# A nanobody against the methyltransferase UbiE

The target was ubiquinone/menaquinone biosynthesis C-methyltransferase UbiE, with this sequence: MASSSELGPASRLYQPYLKAGHRILEIGSSSGTNLSLLTRGIGIDAYGIDPSETAVIKGHIEFPELHLSVGTADQLDFPDGYFDFILFGFCLYLVDRTLLTKTIAEADRCLKDGGHIAITDFRPDVPTTRPYKHFEGLISYKYPYEQIFLAFPHFQLVESRTFSHSEDAYHADPQERVSASVIRKSLQEGYQQL

The starting binder was this nanobody, numbered sequentially along its chain: QVKLEESGGGLVQAGGSLRLSCAASGSTISNFKNGWFRQAPGKEREFVADIDPDGIFTYYADSVKGRFTIYRDNYKNTVYLQMNSLKPEDTAVYYCNAFDRVTYEFYWGQGTQVTVSS

Predicted starting complex, target first:
């Protein structure tokens, strides 16, 4: 297992939820660096999806242990209930607003009842939008995305942490504030059976 | 302790087909992630395809999608790559790969040459 000094604060929060023989998906995996560190030595099956073909190609060479694929969050090419843990890694803020609900539905579909969703994303004081500096034409939408899942009774918040994105974010810039949230999916706990 | 041996390579004319086999010995592959990579002379190794232990998830490089099929037979302890509609650009040494998530060990075959003539 990777040591706590090798993991970022969000991954340190998530690692206790990961179990040998389970399956994890990271949505927004890029080349798989975070996914590899998070899952190292646990015996979990690790899957990553990212829209960048360049990143996925690099990741297949650098991290051959990962199941990396090119794709988008709104079309997860996996069976129902395939994953025990789904991580959104800095990706929801870049999803087209018209595809956001489909993105939530796909994650819910692919996640086992009793499984967990984790969200690492920017968390400003108010919903914020601006042009994304790393790709022309892309717009970011910063928002506490865990709240969208929590609108459904079958998703319950387990824990949440707020921290700075980098040492430079120790400046009081709300646009660099990050949260890591863990959400449990439980139909049984969410709905009263009569 | 795990050994992978590729076979099924050879010379084929463009448009033809080959099936590569990756036979494992020394352990069962039923819990392994398996894949195929290739390397042409003077080029970096590139990803071709992978398959999860259950055979449910497969993924292909764009350059081979629709033409190549990866599949596994866990009872024969073997992973296959069916290559159809071969092109000269597919000429390379093909390597199979296995990853054991329990021991966190990687295994690679020695490679099998595929040559596609125009």
């Amino acid at each position: 297992m990777a040591s706590s000094s090798e993991l970022g604060p969000a991954s340190r929060l998530y690692q206790p939820y990961l179990k040998a023989g389970h399956r994890i998906l990271e949505i927004g995996s890029s080349s798989g660096t975070n996914l590899s560190l998070l899952t190292r030595g646990i015996g979990i099956d690790a899957y990553g999806i990212d829209p960048s073909e360049t990143a996925v190609i690099k990741g297949h060479i650098e991290f051959p242990e990962l199941h990396l694929s090119v794709g988008t969050a709104d079309q997860l090419d996996f069976p129902d209930g395939y994953f025990d843990f789904i991580l959104f890694g800095f990706c929801l803020y870049l999803v087209d607003r018209t595809l956001l609900t489909k993105t939530i539905a796909e994650a819910d579909r692919c996640l086992k009842d009793g499984g967990h969703i984790a969200i690492t994303d920017f968390r400003p004081d108010v919903p914020t939008t601006r042009p994304y500096k790393h790709f022309e034409g892309l717009i970011s939408y910063k928002y506490p995305y865990e709240q969208i899942f929590l609108a459904f009774p079958h998703f319950q918040l387990v824990e949440s942490r707020t921290f700075s994105h980098s040492e430079d974010a120790y400046h009081a810039d709300p646009q660099e504030r990050v949260s890591a949230s863990v959400i449990r999916k439980s139909l049984q706990e969410g709905y009263q059976q009569l | 302790q795990v050994k992978l041996e590729e076979s099924g390579g050879g010379l084929v004319q463009a448009g033809g087909s080959l099936r590569l086999s990756c036979a494992a010995s020394g352990s069962t592959i039923s819990n392994f992630k398996n894949g195929w990579f290739r390397q042409a002379p003077g080029k970096e190794r590139e990803f071709v395809a992978d398959i999860d232990p259950d055979g449910i998830f497969t993924y292909y490089a764009d350059s081979v999608k629709g033409r190549f099929t990866i599949y596994r037979d866990n009872y024969k302890n073997t992973v296959y790559l069916q290559m159809n509609s071969l092109k000269p650009e597919d000429t390379a040494v093909y390597y199979c790969n296995a990853f054991d998530r329990v021991t966190y060990e990687f295994y690679w075959g020695q490679g099998t040459q595929v040559t596609v003539s125009s």

Every structure and binding outcome described here came from computation, and none from measurement.

1. Should the starting binder carry F106Q, the prediction ran, its affinity for the target would fall sharply. In the parent, the best design so far, F106 of CDR3 lay against the target's loop residues P64 and E65. With glutamine there, no reliable bound arrangement emerged. This parent may have needed the broad face of the ring, a natural partner for proline, to stay in place. The edit was dropped.

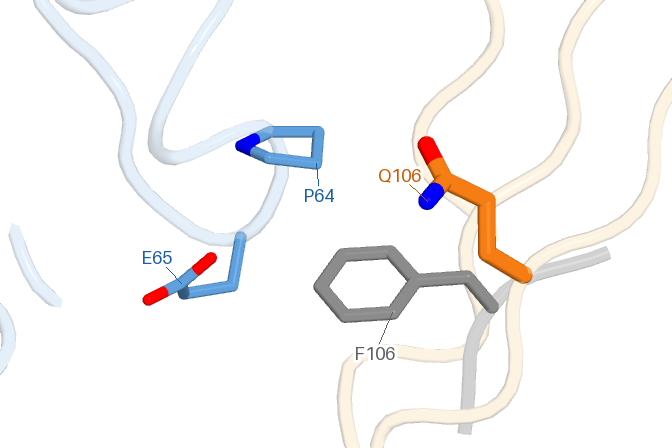
F106Q beside target P64 and E65, with the old side chain in gray, the new one in orange and the target's residues in blue. Here and below, any dashes link polar atoms that lie close in one sampled model; only those that persist from model to model count as bonds in the text.

2. When K33Y was modeled, the complex with the target was greatly destabilized. K33, in CDR1, had donated a hydrogen bond to the backbone of target P64 while lying along E65, L66 and H67. The candidate could not be placed with confidence. A slender, flexible lysine can reach a backbone carbonyl and complement a nearby glutamate, whereas a bulky, neutral tyrosine probably suited neither role. Lysine was retained.

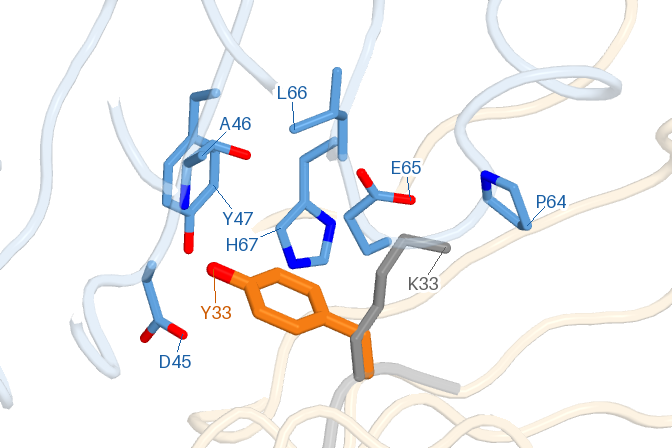
K33Y, laid onto the parent's pose, with target D45, Y47 and P64 through H67 among the residues drawn.

3. In terms of predicted binding, I56N was a long step backward from the parent. The CDR2 residue I56 had rested against target Y82, and the asparagine candidate had no dependable pose. A small amide is costlier to remove from water than an isoleucine and presumably made a poorer cover for the aromatic ring. The parent was unchanged.

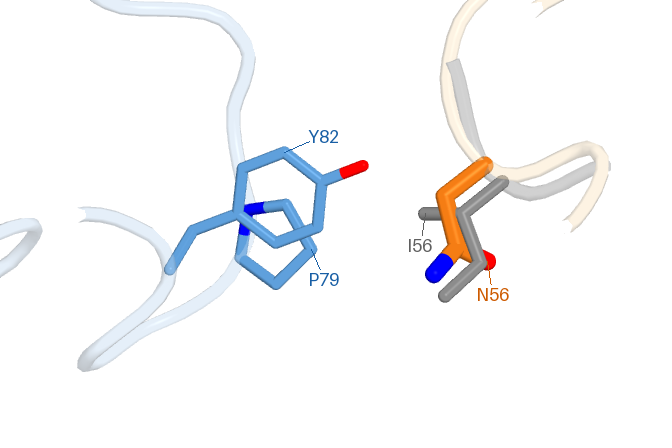
I56N near target P79 and Y82.

4. The I51V change badly hurt predicted binding. I51, in CDR2, only grazed target H67, yet removing one methylene group left the model without a convincing complex. The contacts did not explain a loss of this size. The isoleucine may have supported the loop from within, or the parent may have been easily unsettled. It stayed in place.

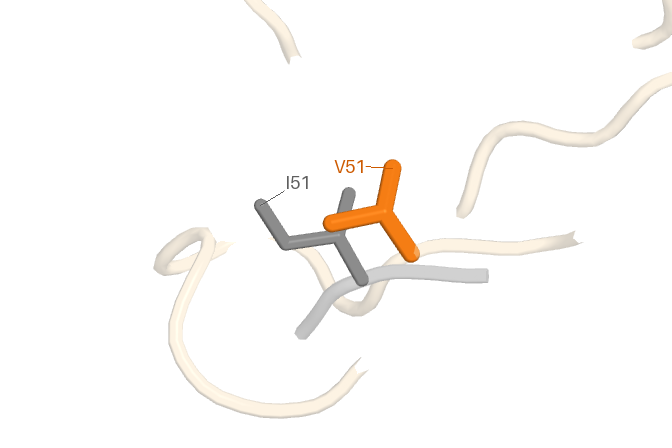
I51V, with no target residue near enough to be drawn.

5. Should K33Q be made, recognition of the target was expected to deteriorate severely. The parent's hydrogen bond from K33 to the target's P64 backbone, and its contacts with E65 through H67, gave way to an uncertain pose. Glutamine is flexible and can donate hydrogen bonds, but it is shorter than lysine and uncharged. Taken with the tyrosine result, this suggested that the site called for lysine's reach, its positive charge or both. The edit was discarded.

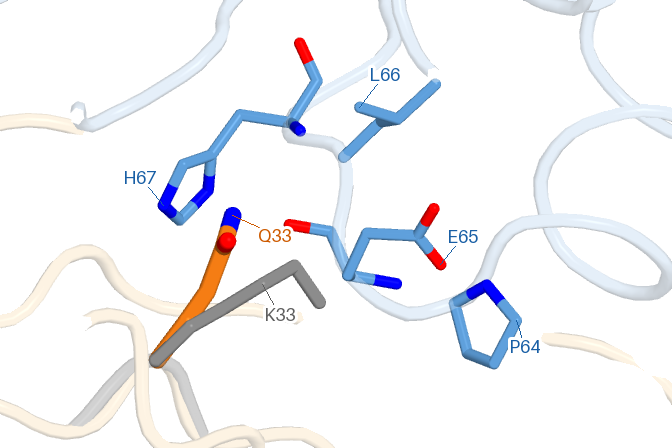
K33Q, superimposed on the parent's pose, beside target P64, E65, L66 and H67.

6. Should the binder carry F57I, its computed affinity for the target would rise steeply. F57, in CDR2, had touched target Y47, H67 and F78. Isoleucine kept Y47 and F78 and, in this model, exchanged H67 for Y82, while binder K33 lost its contacts with E65 and L66. The target already supplied several rings at this spot, and a compact, branched side chain plausibly nestled among them more easily than another rigid ring, without giving up nonpolar character. This candidate became the parent.

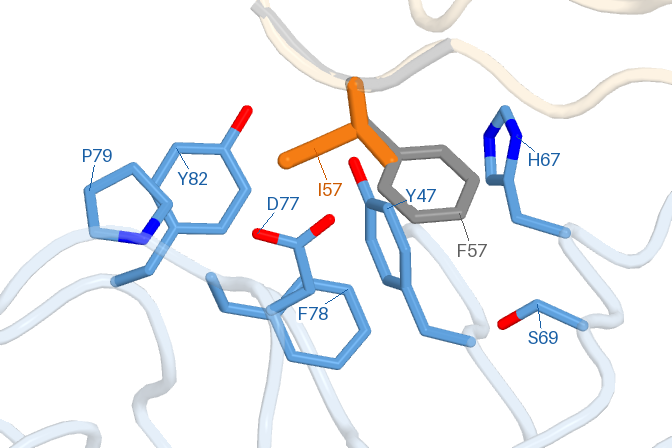
F57I amid target Y47, H67, F78 and Y82, with S69, D77 and P79 also drawn.

7. When N97D was modeled on the new parent, the complex was strongly destabilized. N97, at the base of CDR3, had made only glancing contact with target P64, and the aspartate candidate settled into no trustworthy pose. So slight a contact explained little. Since the two side chains are nearly the same size, the likelier causes were the loss of the amide's hydrogen-bond donor or the arrival of a negative charge near the loop bearing target E65. Asparagine was kept.

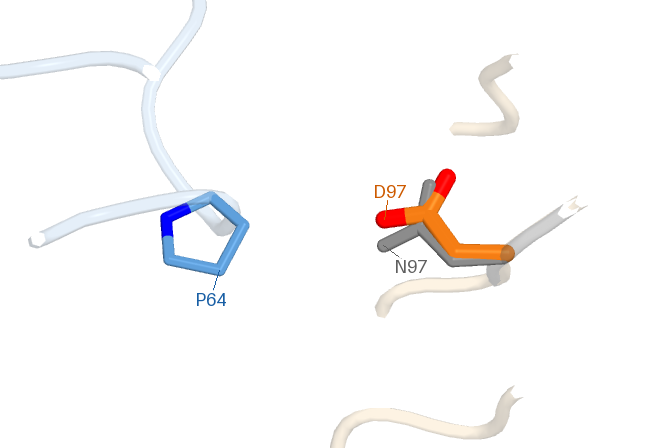
N97D, laid onto the parent's pose, next to target P64.

8. In terms of predicted binding, D52S was a clear improvement over the parent. D52, in CDR2, had formed hydrogen bonds to target Y47 and Y82 and pressed against Y47 and H67. Serine kept only the contact with Y47. Elsewhere, binder D54 took up a hydrogen bond to Y82, K33 regained E65 and L66, and I56 moved off Y82. Two hydrogen bonds had apparently not repaid the cost of holding a carboxylate against an aromatic surface, close to the binder's own D50 and D54. A small neutral residue may have eased that burden while its neighbor satisfied Y82. The edit was carried forward, giving a parent with F57I+D52S.

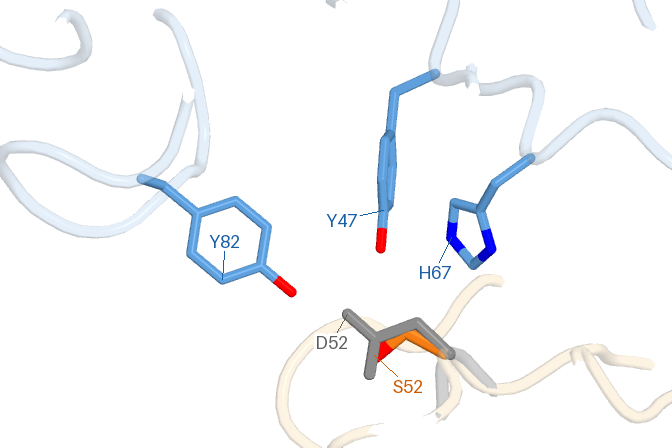
D52S with target Y47, H67 and Y82.

9. The F106Q change, made this time on the doubly edited parent, was about neutral for predicted binding. Like phenylalanine, glutamine lay against target P64, and it turned the contact with E65 into a hydrogen bond. Binder W108 also reached P64, while K33 lost touch with E65 and L66. These gains and losses appeared to cancel. The contrast with the first candidate suggested that a firmer CDR2 had made the ring dispensable, and showed how much an edit's effect could depend on its parent. With nothing gained, F106 remained.

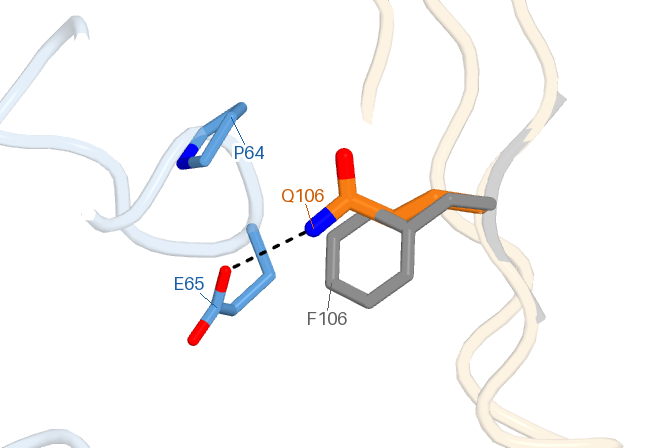
F106Q in the doubly edited parent, beside target P64 and E65.

10. Should Y104F be made, recognition of the target was predicted to deteriorate appreciably. In this parent, Y104 of CDR3 lay on the target's loop residues R40 and G41, and phenylalanine did the same, so the contacts did not account for the decline. The missing hydroxyl may have suited these polar surroundings, and it had been within hydrogen-bonding reach of target E65 in the starting design. The tyrosine was preserved.

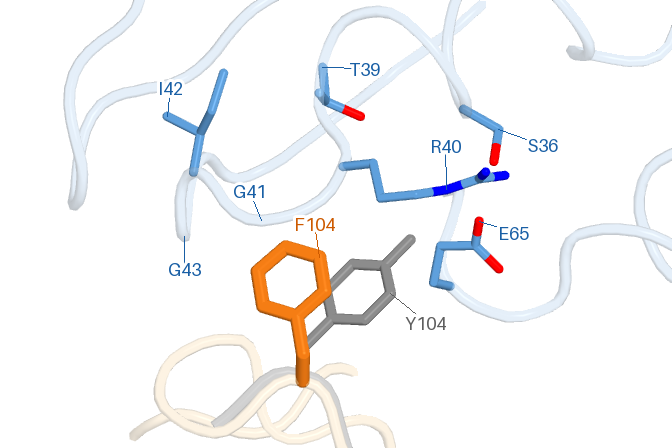
Y104F beside the target stretch from T39 to G43, including R40 and G41, with S36 and E65 also drawn.

11. Should the binder carry D54S, its modeled affinity for the target would drop a long way. D54, in CDR2, had formed a salt bridge with target R23, and had both touched Y82 and accepted a hydrogen bond from it. Serine scarcely reached either residue. Binder I56 returned to Y82, but D50 and I57 both lost hold of target H67. The edit that had helped at position 52 thus did the opposite two residues away, probably because this aspartate had a positive partner and its removal loosened the whole loop. The candidate was set aside.

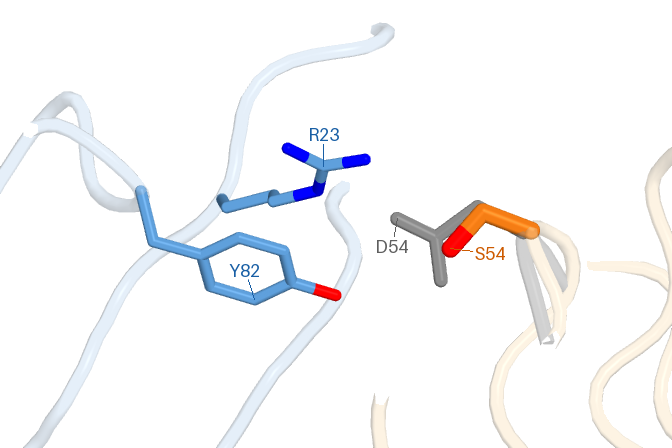
D54S facing target R23 and Y82.

12. When F99N was modeled, the complex was heavily destabilized. F99, in CDR3, had lain against target E65, and asparagine still did. Around it, binder K33 traded its side-on contact with L66 for a hydrogen bond to that residue's backbone, Y104 gained a contact with E65, and R101 lost one with G43. These shifts did not readily explain so large a decline. The ring may have filled space and braced CDR3 in a way that a small polar group could not. The parent kept F99.

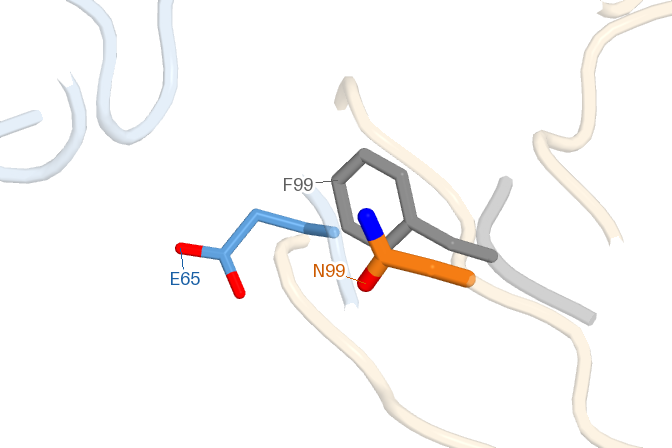
F99N against target E65.

13. In terms of predicted binding, P53A was neither a real gain nor a real loss relative to the parent. P53, in CDR2, had touched target D45, whereas alanine made no lasting contact with the target. Binder D50 also lost its hydrogen bond and other contact with H67, and S52 came away from Y47. Evidently these contacts could lapse at little cost in this candidate, and the proline ring did not seem essential to the loop. The edit was not adopted.

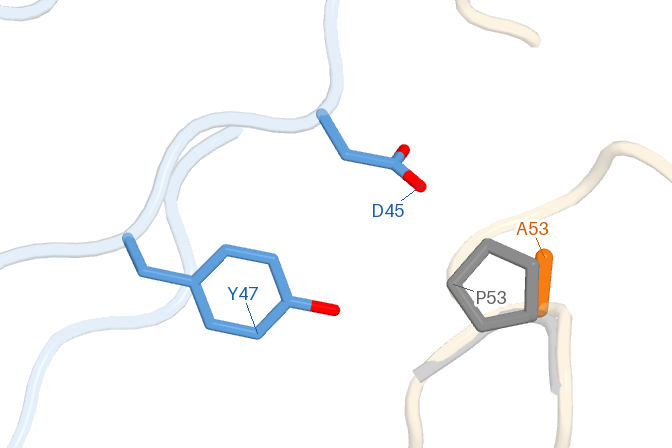
P53A near target D45 and Y47.

14. The D54Q change seriously hurt predicted binding. The salt bridge from binder D54 to target R23 shrank to a marginal contact, and the interactions with Y82 disappeared. D50 again parted from H67 and S52 from Y47, and a new hydrogen bond from binder Y104 to target E65 did not compensate. Since both a shorter and a longer neutral polar residue had fared poorly, the negative charge opposite R23 was the most likely requirement. Aspartate was retained.

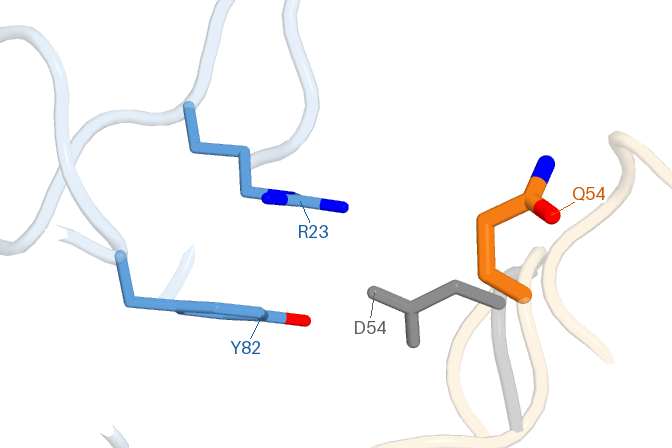
D54Q opposite target R23 and Y82.

15. Should D50S be made, recognition of the target was expected to deteriorate drastically. D50, at the start of CDR2, had touched and hydrogen-bonded to H67 on a target strand, and the serine candidate yielded no credible pose. Serine was probably too short to stand in for the carboxylate. Because the same bond had lapsed harmlessly with P53A, however, its loss was unlikely to be the whole cause, and the aspartate may also have helped organize the binder's surface. The edit was rejected.

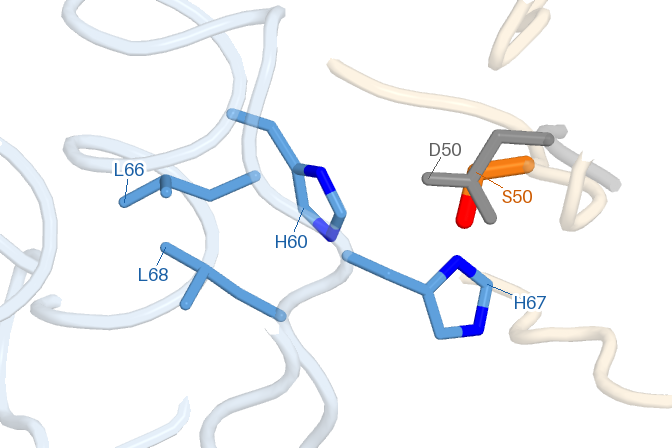
D50S with target H60, L66, H67 and L68.

The best design overall was candidate 8, carrying F57I+D52S, which had a confidently modeled interface and was predicted to bind far better than the starting nanobody. Its sequence was: QVKLEESGGGLVQAGGSLRLSCAASGSTISNFKNGWFRQAPGKEREFVADISPDGIITYYADSVKGRFTIYRDNYKNTVYLQMNSLKPEDTAVYYCNAFDRVTYEFYWGQGTQVTVSS

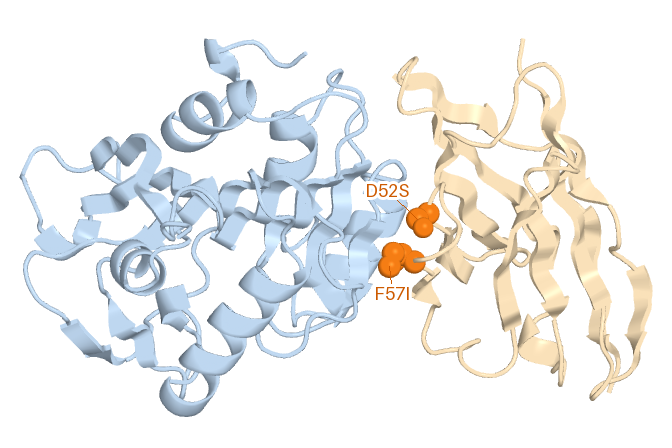
The whole final complex, with the target in pale blue, the binder in pale orange and the side chains at binder positions 52 and 57 as orange spheres.

The predictions favored a binder whose CDR2 fitted closely against the target's Y47, H67, F78 and Y82. That patch preferred a branched aliphatic residue to a ring at binder position 57, and a small neutral residue to an aspartate at 52. They also favored keeping charge where it had a suitable partner: D54 opposite target R23, D50 beside H67, and K33 reaching the P64 backbone alongside E65. In CDR3 they favored an aromatic ring at 99 and tyrosine over phenylalanine at 104. Binder R101 paired with target D45, and F37, F47 and Y59 met the helix bearing H60 and I61, but these positions were never varied.

The edits to avoid, on the computed evidence, were those that neutralized positions 33, 50 or 54, put a negative charge at 97 or replaced F99 with a small polar residue. Isoleucine was also preferred at 51 and 56, although these positions, like 33, were tested only in the apparently fragile starting design. Alanine at 53 and glutamine at 106 were tolerated once both CDR2 edits were present, but neither improved predicted binding.